# Reading a Minibinder Interface on a DUF1579 Domain Protein

Target, a DUF1579 domain-containing protein from Bacteroidota: MKRLLLMTCVSFMATLNLFAQNEGLKKIDFFIGEWELTTKASRPDGSVMMGKARTKAYYILDQSAIQDDFFALDANDKIVFRGTSIRSFNRQSGKYQIVWVMPGMTGITDISGVMSNGKLVTTGKGYDGNGEFLERFEYYNIEPNSYSFKMDRSYDGGKTWLVNFSSFEAKKVK
Binder, the starting 66-residue minibinder: DFPEEMFEILAYMNSEELEEELEEVEEEMENGGDDDSDFTPDELEQIKTLIKYLMQFPPYPPSQQQ

Predicted structure:
């Protein structure tokens, strides 16, 4: 009797924790599906480089995370750059945690954020040949078949920002 | 594959180096059909696209692992 009740209680607690993780993650499931992106990148001279990309996002680990595969395309739809994000929900902090990986990566990005007023707002840091940089992201205008993205970058600890360093408009394909 | 080979060459350049390479690629594209070019027009477009994304999504530079 007591051993059966304890085993039932432990199993119920484990189920509740997985359920809470899944409920938090569902708030960002607008990523799920296949998307065509019209991308922009800003240059130092103020000009904008246009491009095209495709993403495919899906649940992994029994709906405990979302994997989002990114494929940059040339004008002939050939893949020329790729990477993957893995997004999860931290039940204790109430924040999303995001990892970005790409070929040749030798470190870890530290990206986290929240849903706020219908937008996914995230911040992180990275490194390049100029050293450490900060990033701030916004996923906004979130609709069933479209969303928008913008990113700013700082190389001076957030004192000044390269505004709209990267952006895209996403349209769902499937 | 060509994009993967170019990735190995370009991946750890900083933003200034990538911009310099981008300017060289754009100059080569303006000269289109130059018999001395090492790259086809399609290859130049792929290099340009790759540089664009490496400026946004760098790996870590190898020199920081020293």

The target offers a sheet surface with oily patches (Ala41, Met49, Phe70, Ala72, Val80, Phe81, Trp100), edged by loops at Asp74–Ile79, Met102–Thr109 and Asp128–Asn130. Charge sits among them: Arg43 and Lys78 are positive, Asp74 and Asp128 negative. The binder brings three helices and a proline-rich tail. Every structure and every verdict on binding below is a computed prediction, not a measurement. Each design alters the parent, the best design so far.

## Helix 2 at Arg43, and the tail

What consequence do aspartate in place of Glu26 and alanine in place of Pro58 have for binding? In the parent, the binder's Glu26 forms a salt bridge with the target's Arg43, and Pro58 rests against the target's Asp128 and Phe133. Binding is predicted to become weaker, so the parent stays. The model places neither new side chain reliably, so there are no new contacts to read. Both are smaller than what they replace, which may cost contact, but the two swaps are not separated.

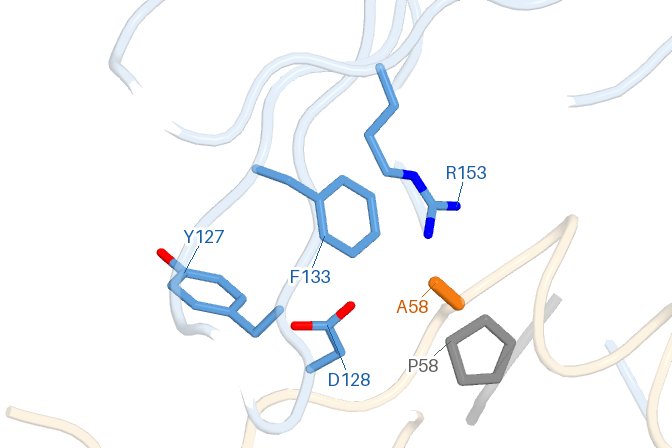
Alanine in place of the binder's Pro58 (old side chain gray, new one orange), near the target's Tyr127, Asp128, Phe133 and Arg153 (blue). Only one of the repeated predictions is pictured each time, with dashes for its possible hydrogen bonds; a bond that most other predictions lack is treated as absent in the text.

Would methionine in place of Lys48, with threonine in place of Pro61, count as affinity-maturing? Lys48 lies on the target's Met49, and Pro61 on its Asp128. No, predicted affinity stays about flat, and the parent is kept. Met48 has no lasting contact, while Thr61 settles on the target's Gly107 and the binder's Glu45 gains a hydrogen bond to the backbone of Ala75. Small losses and gains probably offset each other.

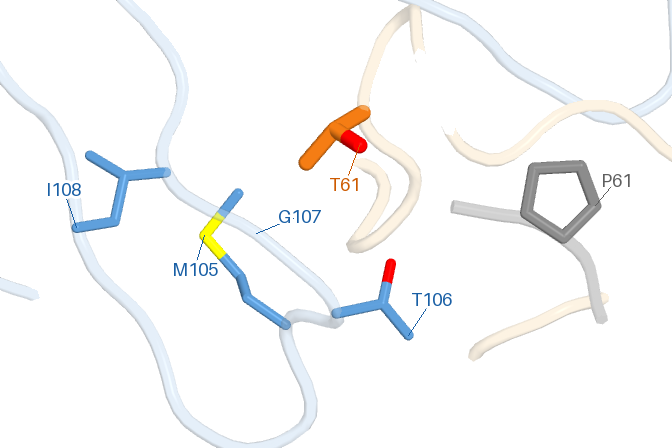
Threonine in place of the binder's Pro61, near the target's Met105, Thr106, Gly107 and Ile108.

Does binding survive glutamine in place of both Glu23 and Glu26? Glu23 only grazes the target's Arg43; Glu26 holds it in a salt bridge. No, binding is predicted to weaken, and neither swap is kept. The new side chains have no dependable modelled position. Glutamine is neutral, so the likely cost is lost attraction to the positive arginine.

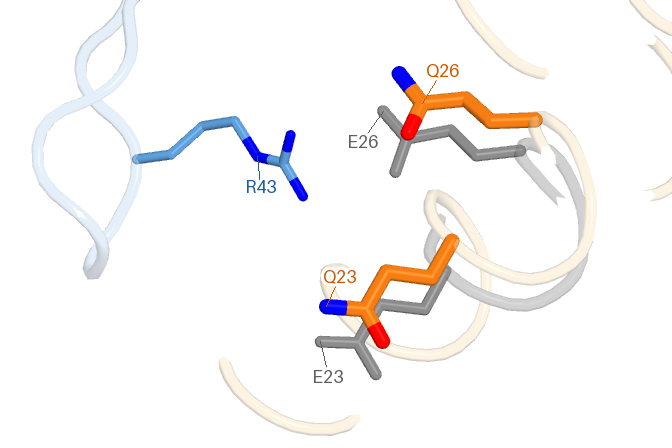
Glutamine in place of the binder's Glu23 and Glu26, near the target's Arg43.

## Helices 3 and 1 against the sheet

Can the variant with methionine in place of Lys52 and proline in place of Gln65 out-bind the parent? Lys52 hydrogen-bonds to the target's Thr39 and lies over Ala41 and Met49; Gln65 touches Thr106. Yes, it is predicted to bind better, and both swaps carry forward. Met52 now spreads over Thr39, Lys40, Ala41, Met49, Met50 and Gly51, while Pro65 holds no steady contact. A flexible, uncharged side chain probably suits this methionine-lined patch, though the swaps were not tested apart.

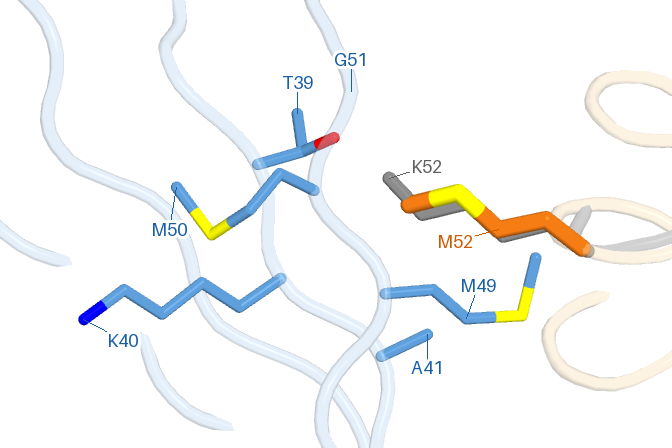
Methionine in place of the binder's Lys52, near the target's Thr39, Lys40, Ala41, Met49, Met50 and Gly51.

Do arginine in place of Phe7 and leucine in place of Glu26 tend to improve or spoil binding? Phe7 sits against the target's Phe81, Met102 and Pro103; Glu26 still pairs with Arg43. They seem to do neither: predicted binding is about the same, and the parent remains. Arg7 keeps to Pro103 and hydrogen-bonds to its backbone, while Leu26 hardly meets Arg43. Elsewhere, the binder's Pro59 gains a backbone hydrogen bond with Thr106, but Tyr12 loses one to the backbone of Gly104. The changes may cancel.

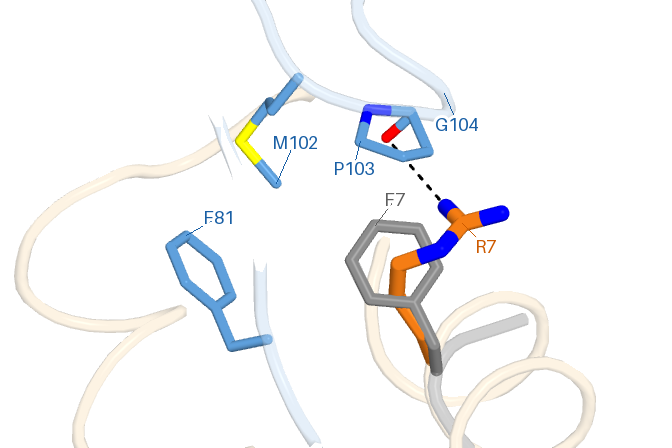
Arginine in place of the binder's Phe7, near the target's Phe81, Met102, Pro103 and Gly104.

How would you characterise the impact of isoleucine in place of Ala11 and valine in place of Thr49 on the bound state? Ala11 has no steady contact, and Thr49 lies on the target's Val80. The bound state is predicted to be strongly stabilised, and both swaps become part of the parent. Val49 keeps its place on Val80, where a nonpolar side chain is a natural match; Ile11 merely brushes Gly104. The binder's Ser15 also gains hydrogen bonds to Asp128, and Asn14 reaches Asn130. Which swap matters more is unresolved.

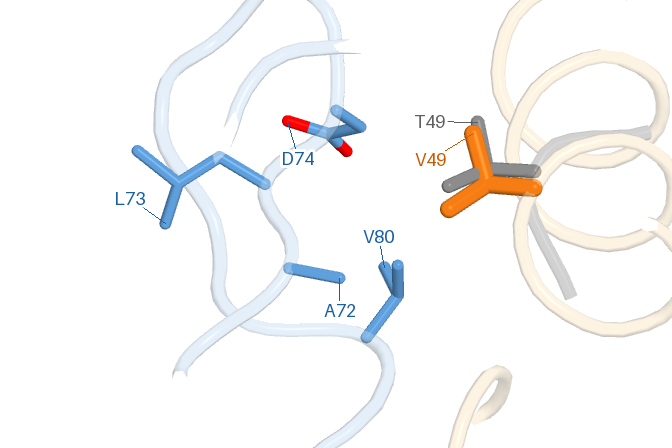
Valine in place of the binder's Thr49, near the target's Ala72, Leu73, Asp74 and Val80.

## Around Asp74, Val80 and Pro103

What consequence do histidine in place of Gln46 and tyrosine in place of Lys48 have for binding? Gln46 hydrogen-bonds to the target's Asp74 and also covers Val80; Lys48 lies on Met49. Binding is predicted to become much weaker, and the parent stands. His46 keeps only Val80, Tyr48 stays on Met49, and Ser15's hydrogen bonds to Asp128 disappear. The lost hydrogen bond to Asp74 is a plausible part of the cost.

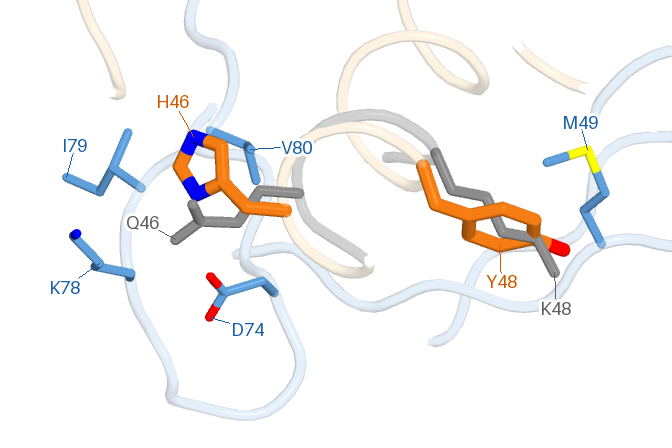
Histidine in place of the binder's Gln46 and tyrosine in place of Lys48, near the target's Met49, Asp74, Lys78, Ile79 and Val80.

Would isoleucine in place of Pro3, with tyrosine in place of Phe7, be an affinity-maturing change? Pro3 touches the target's Val80, and Phe7 covers Phe81, Met102 and Pro103. Yes, it is predicted to mature affinity, and both swaps carry forward. Ile3 stays on Val80. Tyr7 gives up Phe81 and Met102 but adds a hydrogen bond to the backbone of Pro103, and the binder's Leu54 now meets Phe81. Tyrosine's hydroxyl, which phenylalanine lacks, may help.

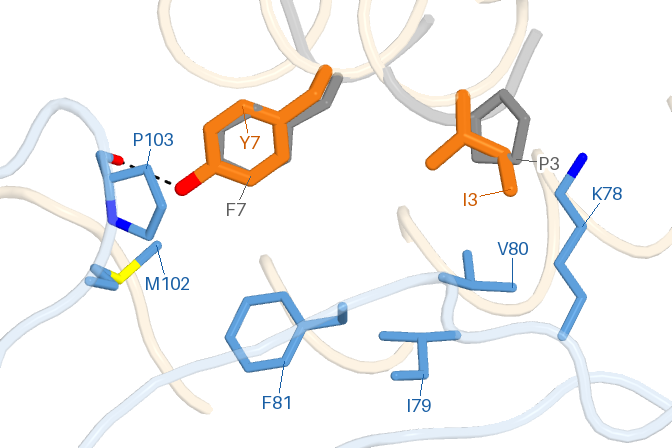
Isoleucine in place of the binder's Pro3 and tyrosine in place of Phe7, near the target's Lys78, Ile79, Val80, Phe81, Met102 and Pro103.

Does binding survive serine in place of Asp1 and methionine in place of Leu54 intact? Asp1 touches nothing steadily; Leu54 leans on the target's Phe81. Yes, about intact by prediction, but with no gain to carry forward. Ser1 is equally idle, and Met54 stays on Phe81. One nonpolar side chain appears to stand in for another.

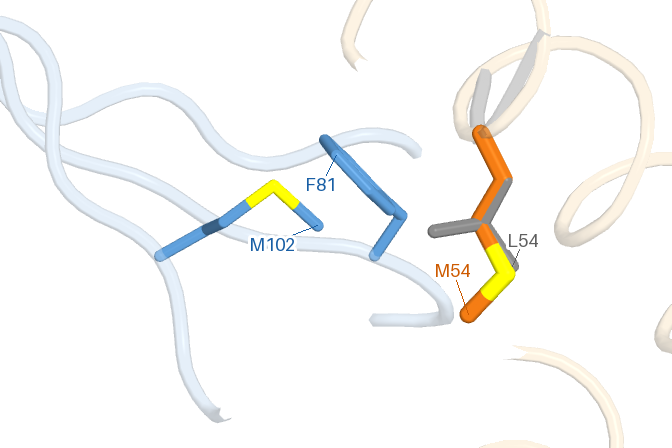
Methionine in place of the binder's Leu54, near the target's Phe81 and Met102.

Can aspartate in place of Glu45 and leucine in place of Ile47 out-bind the parent? Glu45 hydrogen-bonds to the backbone of the target's Ala75 and lies against Ala75 and Asp74, despite sharing Asp74's negative charge. Ile47 has no steady contact. No, the variant is predicted to tie roughly, and the parent is unchanged. Asp45 keeps the hydrogen bond and the like charge but loses the packing; Leu47 remains idle. The conserved charge and hydrogen bond fit a small effect.

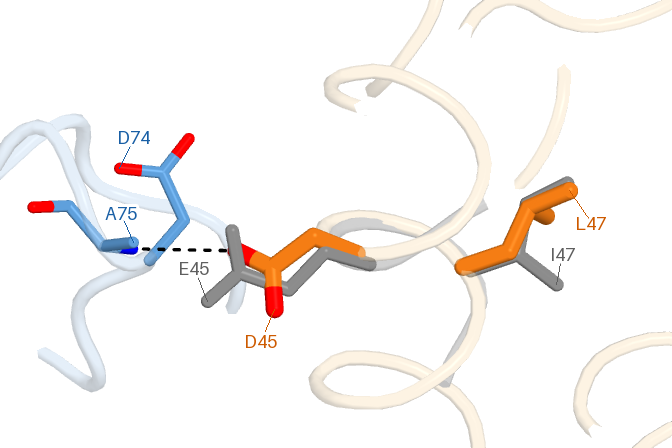
Aspartate in place of the binder's Glu45 and leucine in place of Ile47, near the target's Asp74 and Ala75.

## Helix 2, helix 1 and the tail loops

Do phenylalanine in place of Leu22 and arginine in place of Ser63 tend to improve or spoil binding? Leu22 sits on the target's Arg43 and Met49; Ser63 scarcely meets Glu132. They seem to do neither, with predicted binding about level, so the parent stays. Phe22 adds Pro44 to its contacts, and Arg63 finds no stable partner. The binder's Glu19 loses its salt bridge with Arg43, which may offset the wider packing.

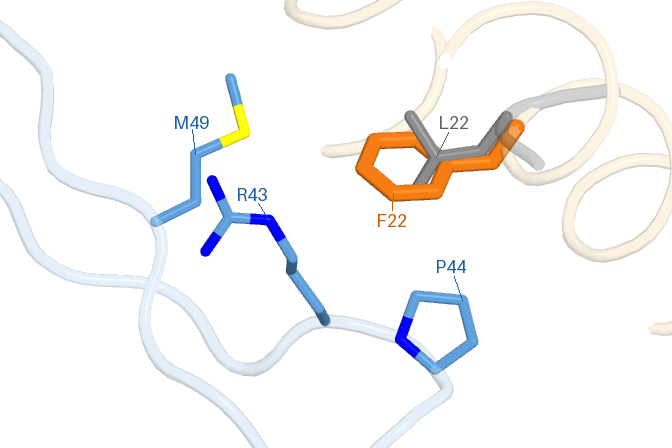
Phenylalanine in place of the binder's Leu22, near the target's Arg43, Pro44 and Met49.

How would you characterise the impact of methionine in place of Tyr7 and glutamate in place of Gln46? Tyr7 hydrogen-bonds to the backbone of the target's Pro103; Gln46 hydrogen-bonds to Asp74. The bound state is predicted to be strongly destabilised, and neither swap is kept. Met7 makes only fleeting contact with Met102 and Pro103. Glu46 gains a salt bridge with Lys78 but sets a negative charge beside Asp74, a likely penalty. The two effects cannot be separated.

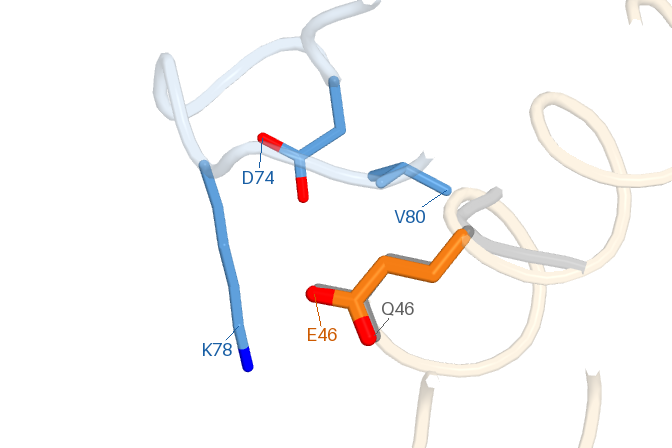
Glutamate in place of the binder's Gln46, near the target's Asp74, Lys78 and Val80.

What consequence do methionine in place of Glu16 and leucine in place of Tyr60 have? Glu16 just grazes the target's Asn130, while Tyr60 lies along Tyr127, Asp128 and Gly129. Binding is predicted to become weaker, and the parent holds. Met16 has no steady contact. Leu60 shifts to Gly107, Ile108 and Gly126, with a backbone hydrogen bond to Thr106, while Pro59 and Ser15 lose backbone hydrogen bonds. Leucine lacks tyrosine's aromatic ring, which may matter beside Tyr127.

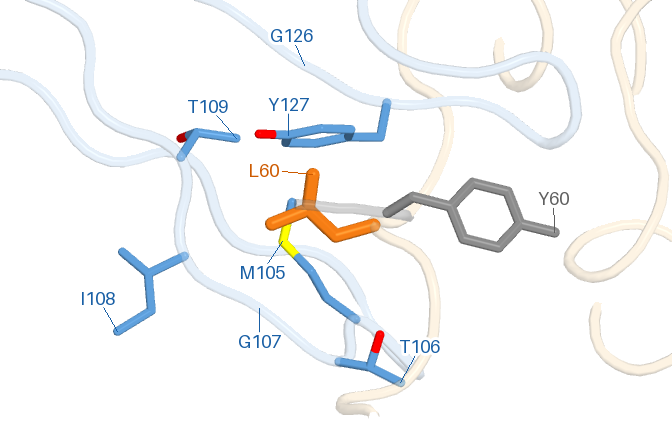
Leucine in place of the binder's Tyr60, near the target's Met105, Thr106, Gly107, Ile108, Thr109, Gly126 and Tyr127.

Would alanine in place of Glu45, with glycine in place of Pro62, mature affinity? Glu45 works at Asp74 and Ala75 as before; Pro62 rests on the target's Thr109 and Lys125. No, predicted affinity stays about flat, and neither swap is adopted. Ala45 makes no steady contact, and Gly62 touches its surroundings only lightly. Removing Glu45 also removes a like charge near Asp74, which may balance the lost contacts.

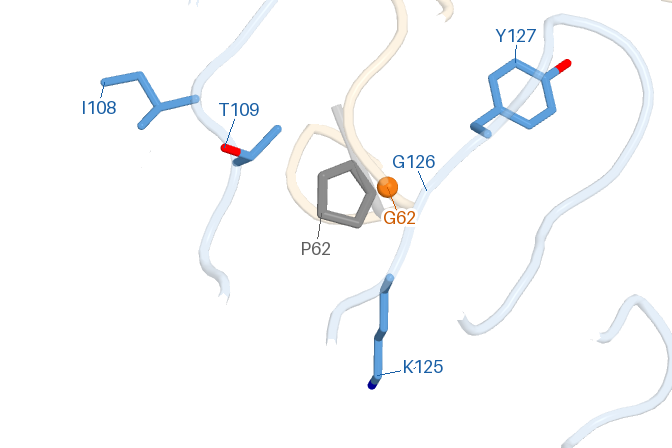
Glycine in place of the binder's Pro62, near the target's Ile108, Thr109, Lys125, Gly126 and Tyr127.

Does binding survive glutamine in place of Glu26 and leucine in place of Pro59? Glu26 has its salt bridge with Arg43; Pro59 sits on the target's Met102 and makes backbone hydrogen bonds to Thr106. No, it is predicted to weaken, and the parent remains. Gln26 still hydrogen-bonds to Arg43, but without a charge. Leu59 covers Met102, Gly104 and Met105 yet loses the Thr106 hydrogen bonds, a plausible cost.

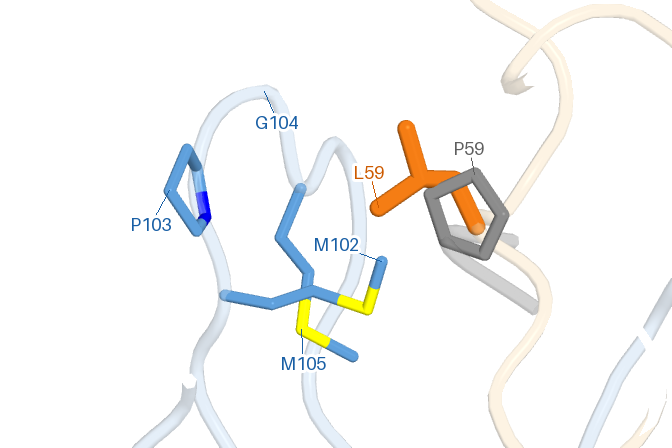
Leucine in place of the binder's Pro59, near the target's Met102, Pro103, Gly104 and Met105.

## The aromatic patch and the last turn

Can leucine in place of Gln46 and methionine in place of Phe57 out-bind the parent? Gln46 again supplies the hydrogen bond to Asp74, and Phe57 lies on the target's Phe81 and Trp100. No, the variant is predicted to fall far short, and the parent is retained. Leu46 still covers Asp74 and Val80, and Met57 even adds Phe70. Contact area alone therefore does not explain the result; leucine's inability to hydrogen-bond to Asp74 may.

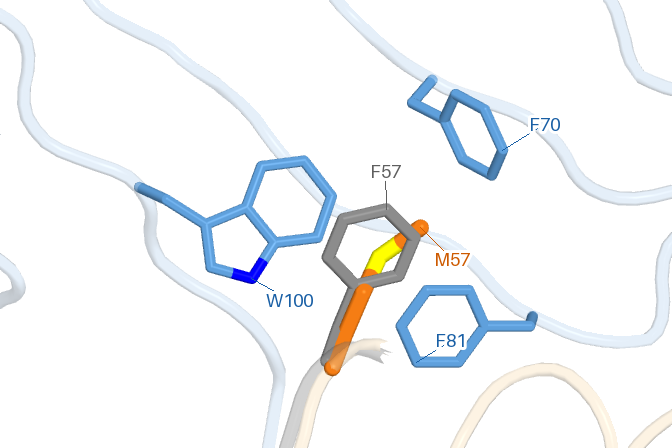
Methionine in place of the binder's Phe57, near the target's Phe70, Phe81 and Trp100.

Do tryptophan in place of Tyr53 and tryptophan in place of Pro59 tend to improve or spoil binding? Tyr53 hydrogen-bonds to the target's Thr39 and covers Phe70, Ala72 and Phe81; Pro59 holds Met102 and Thr106. They tend to spoil it, by prediction, and the parent stays. Trp53 keeps the packing but loses the hydrogen bond. Trp59 stays on Met102, with its backbone now bonded to Tyr127 instead of Thr106. Those lost hydrogen bonds may outweigh the larger rings.

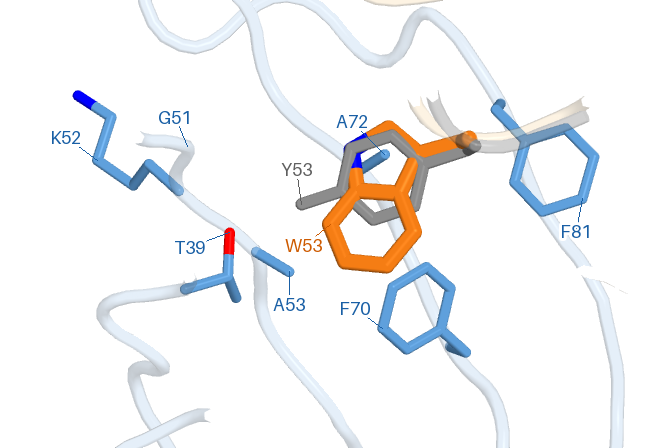
Tryptophan in place of the binder's Tyr53, near the target's Thr39, Gly51, Lys52, Ala53, Phe70, Ala72 and Phe81.

How would you characterise the impact of valine in place of Met55 and leucine in place of Pro58? Met55 offers a backbone hydrogen bond to the target's Arg153; Pro58 nestles against Tyr127, Asp128 and Phe133. The bound state is predicted to be strongly destabilised, and neither swap is kept. Val55 keeps its hydrogen bond and adds Phe165, whereas Leu58 loses nearly all its packing. Position 58 is thus the likelier source, though this pair does not prove it.

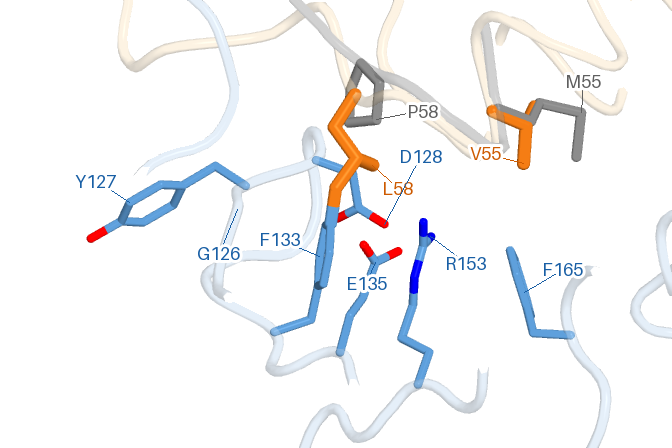
Valine in place of the binder's Met55 and leucine in place of Pro58, near the target's Gly126, Tyr127, Asp128, Phe133, Glu135, Arg153 and Phe165.

## The whole interface

The overall best is the parent left standing, with Ile3, Tyr7, Ile11, Val49, Met52 and Pro65: DFIEEMYEILIYMNSEELEEELEEVEEEMENGGDDDSDFTPDELEQIKVLIMYLMQFPPYPPSQPQ

It is predicted to bind far better than the starting design.

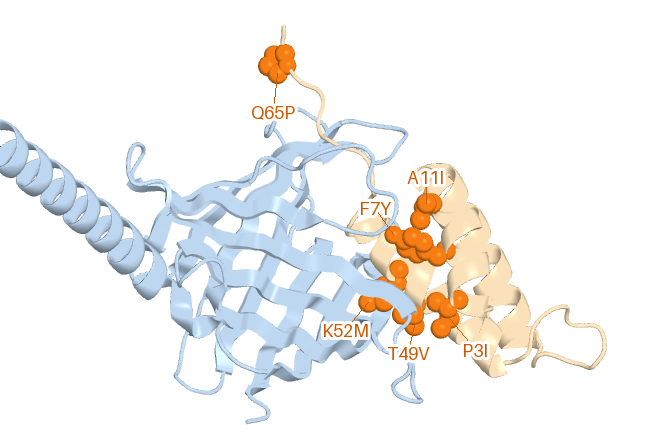
The whole final complex, target pale blue and binder pale orange, with side chains that differ from the start as orange spheres.

What does this target want from a binder? The predictions favor nonpolar side chains on the sheet: valine at 49 by Val80, a flexible methionine at 52 over Ala41 and Met49, and leucine or methionine at 54 on Phe81. They favor glutamine at 46, since histidine, glutamate and leucine all accompany large losses, each alongside another swap. Tyrosine looks best at 7 and 53, where it combines an aromatic ring with a hydrogen bond, and is also preferred at 60.

In the tail, keep Pro58 and Pro59; every replacement tried there comes with weaker predicted binding, though never alone. Glutamate at 26 is a sensible partner for Arg43, but the evidence is mixed: aspartate and glutamine appear in weaker designs, leucine in one that holds level. Positions 45, 48 and 62 look more forgiving, though Lys48 to tyrosine was tried only in a failing pair. Above all, avoid adding negative charge beside Asp74 or trading away a hydrogen bond merely for bulk.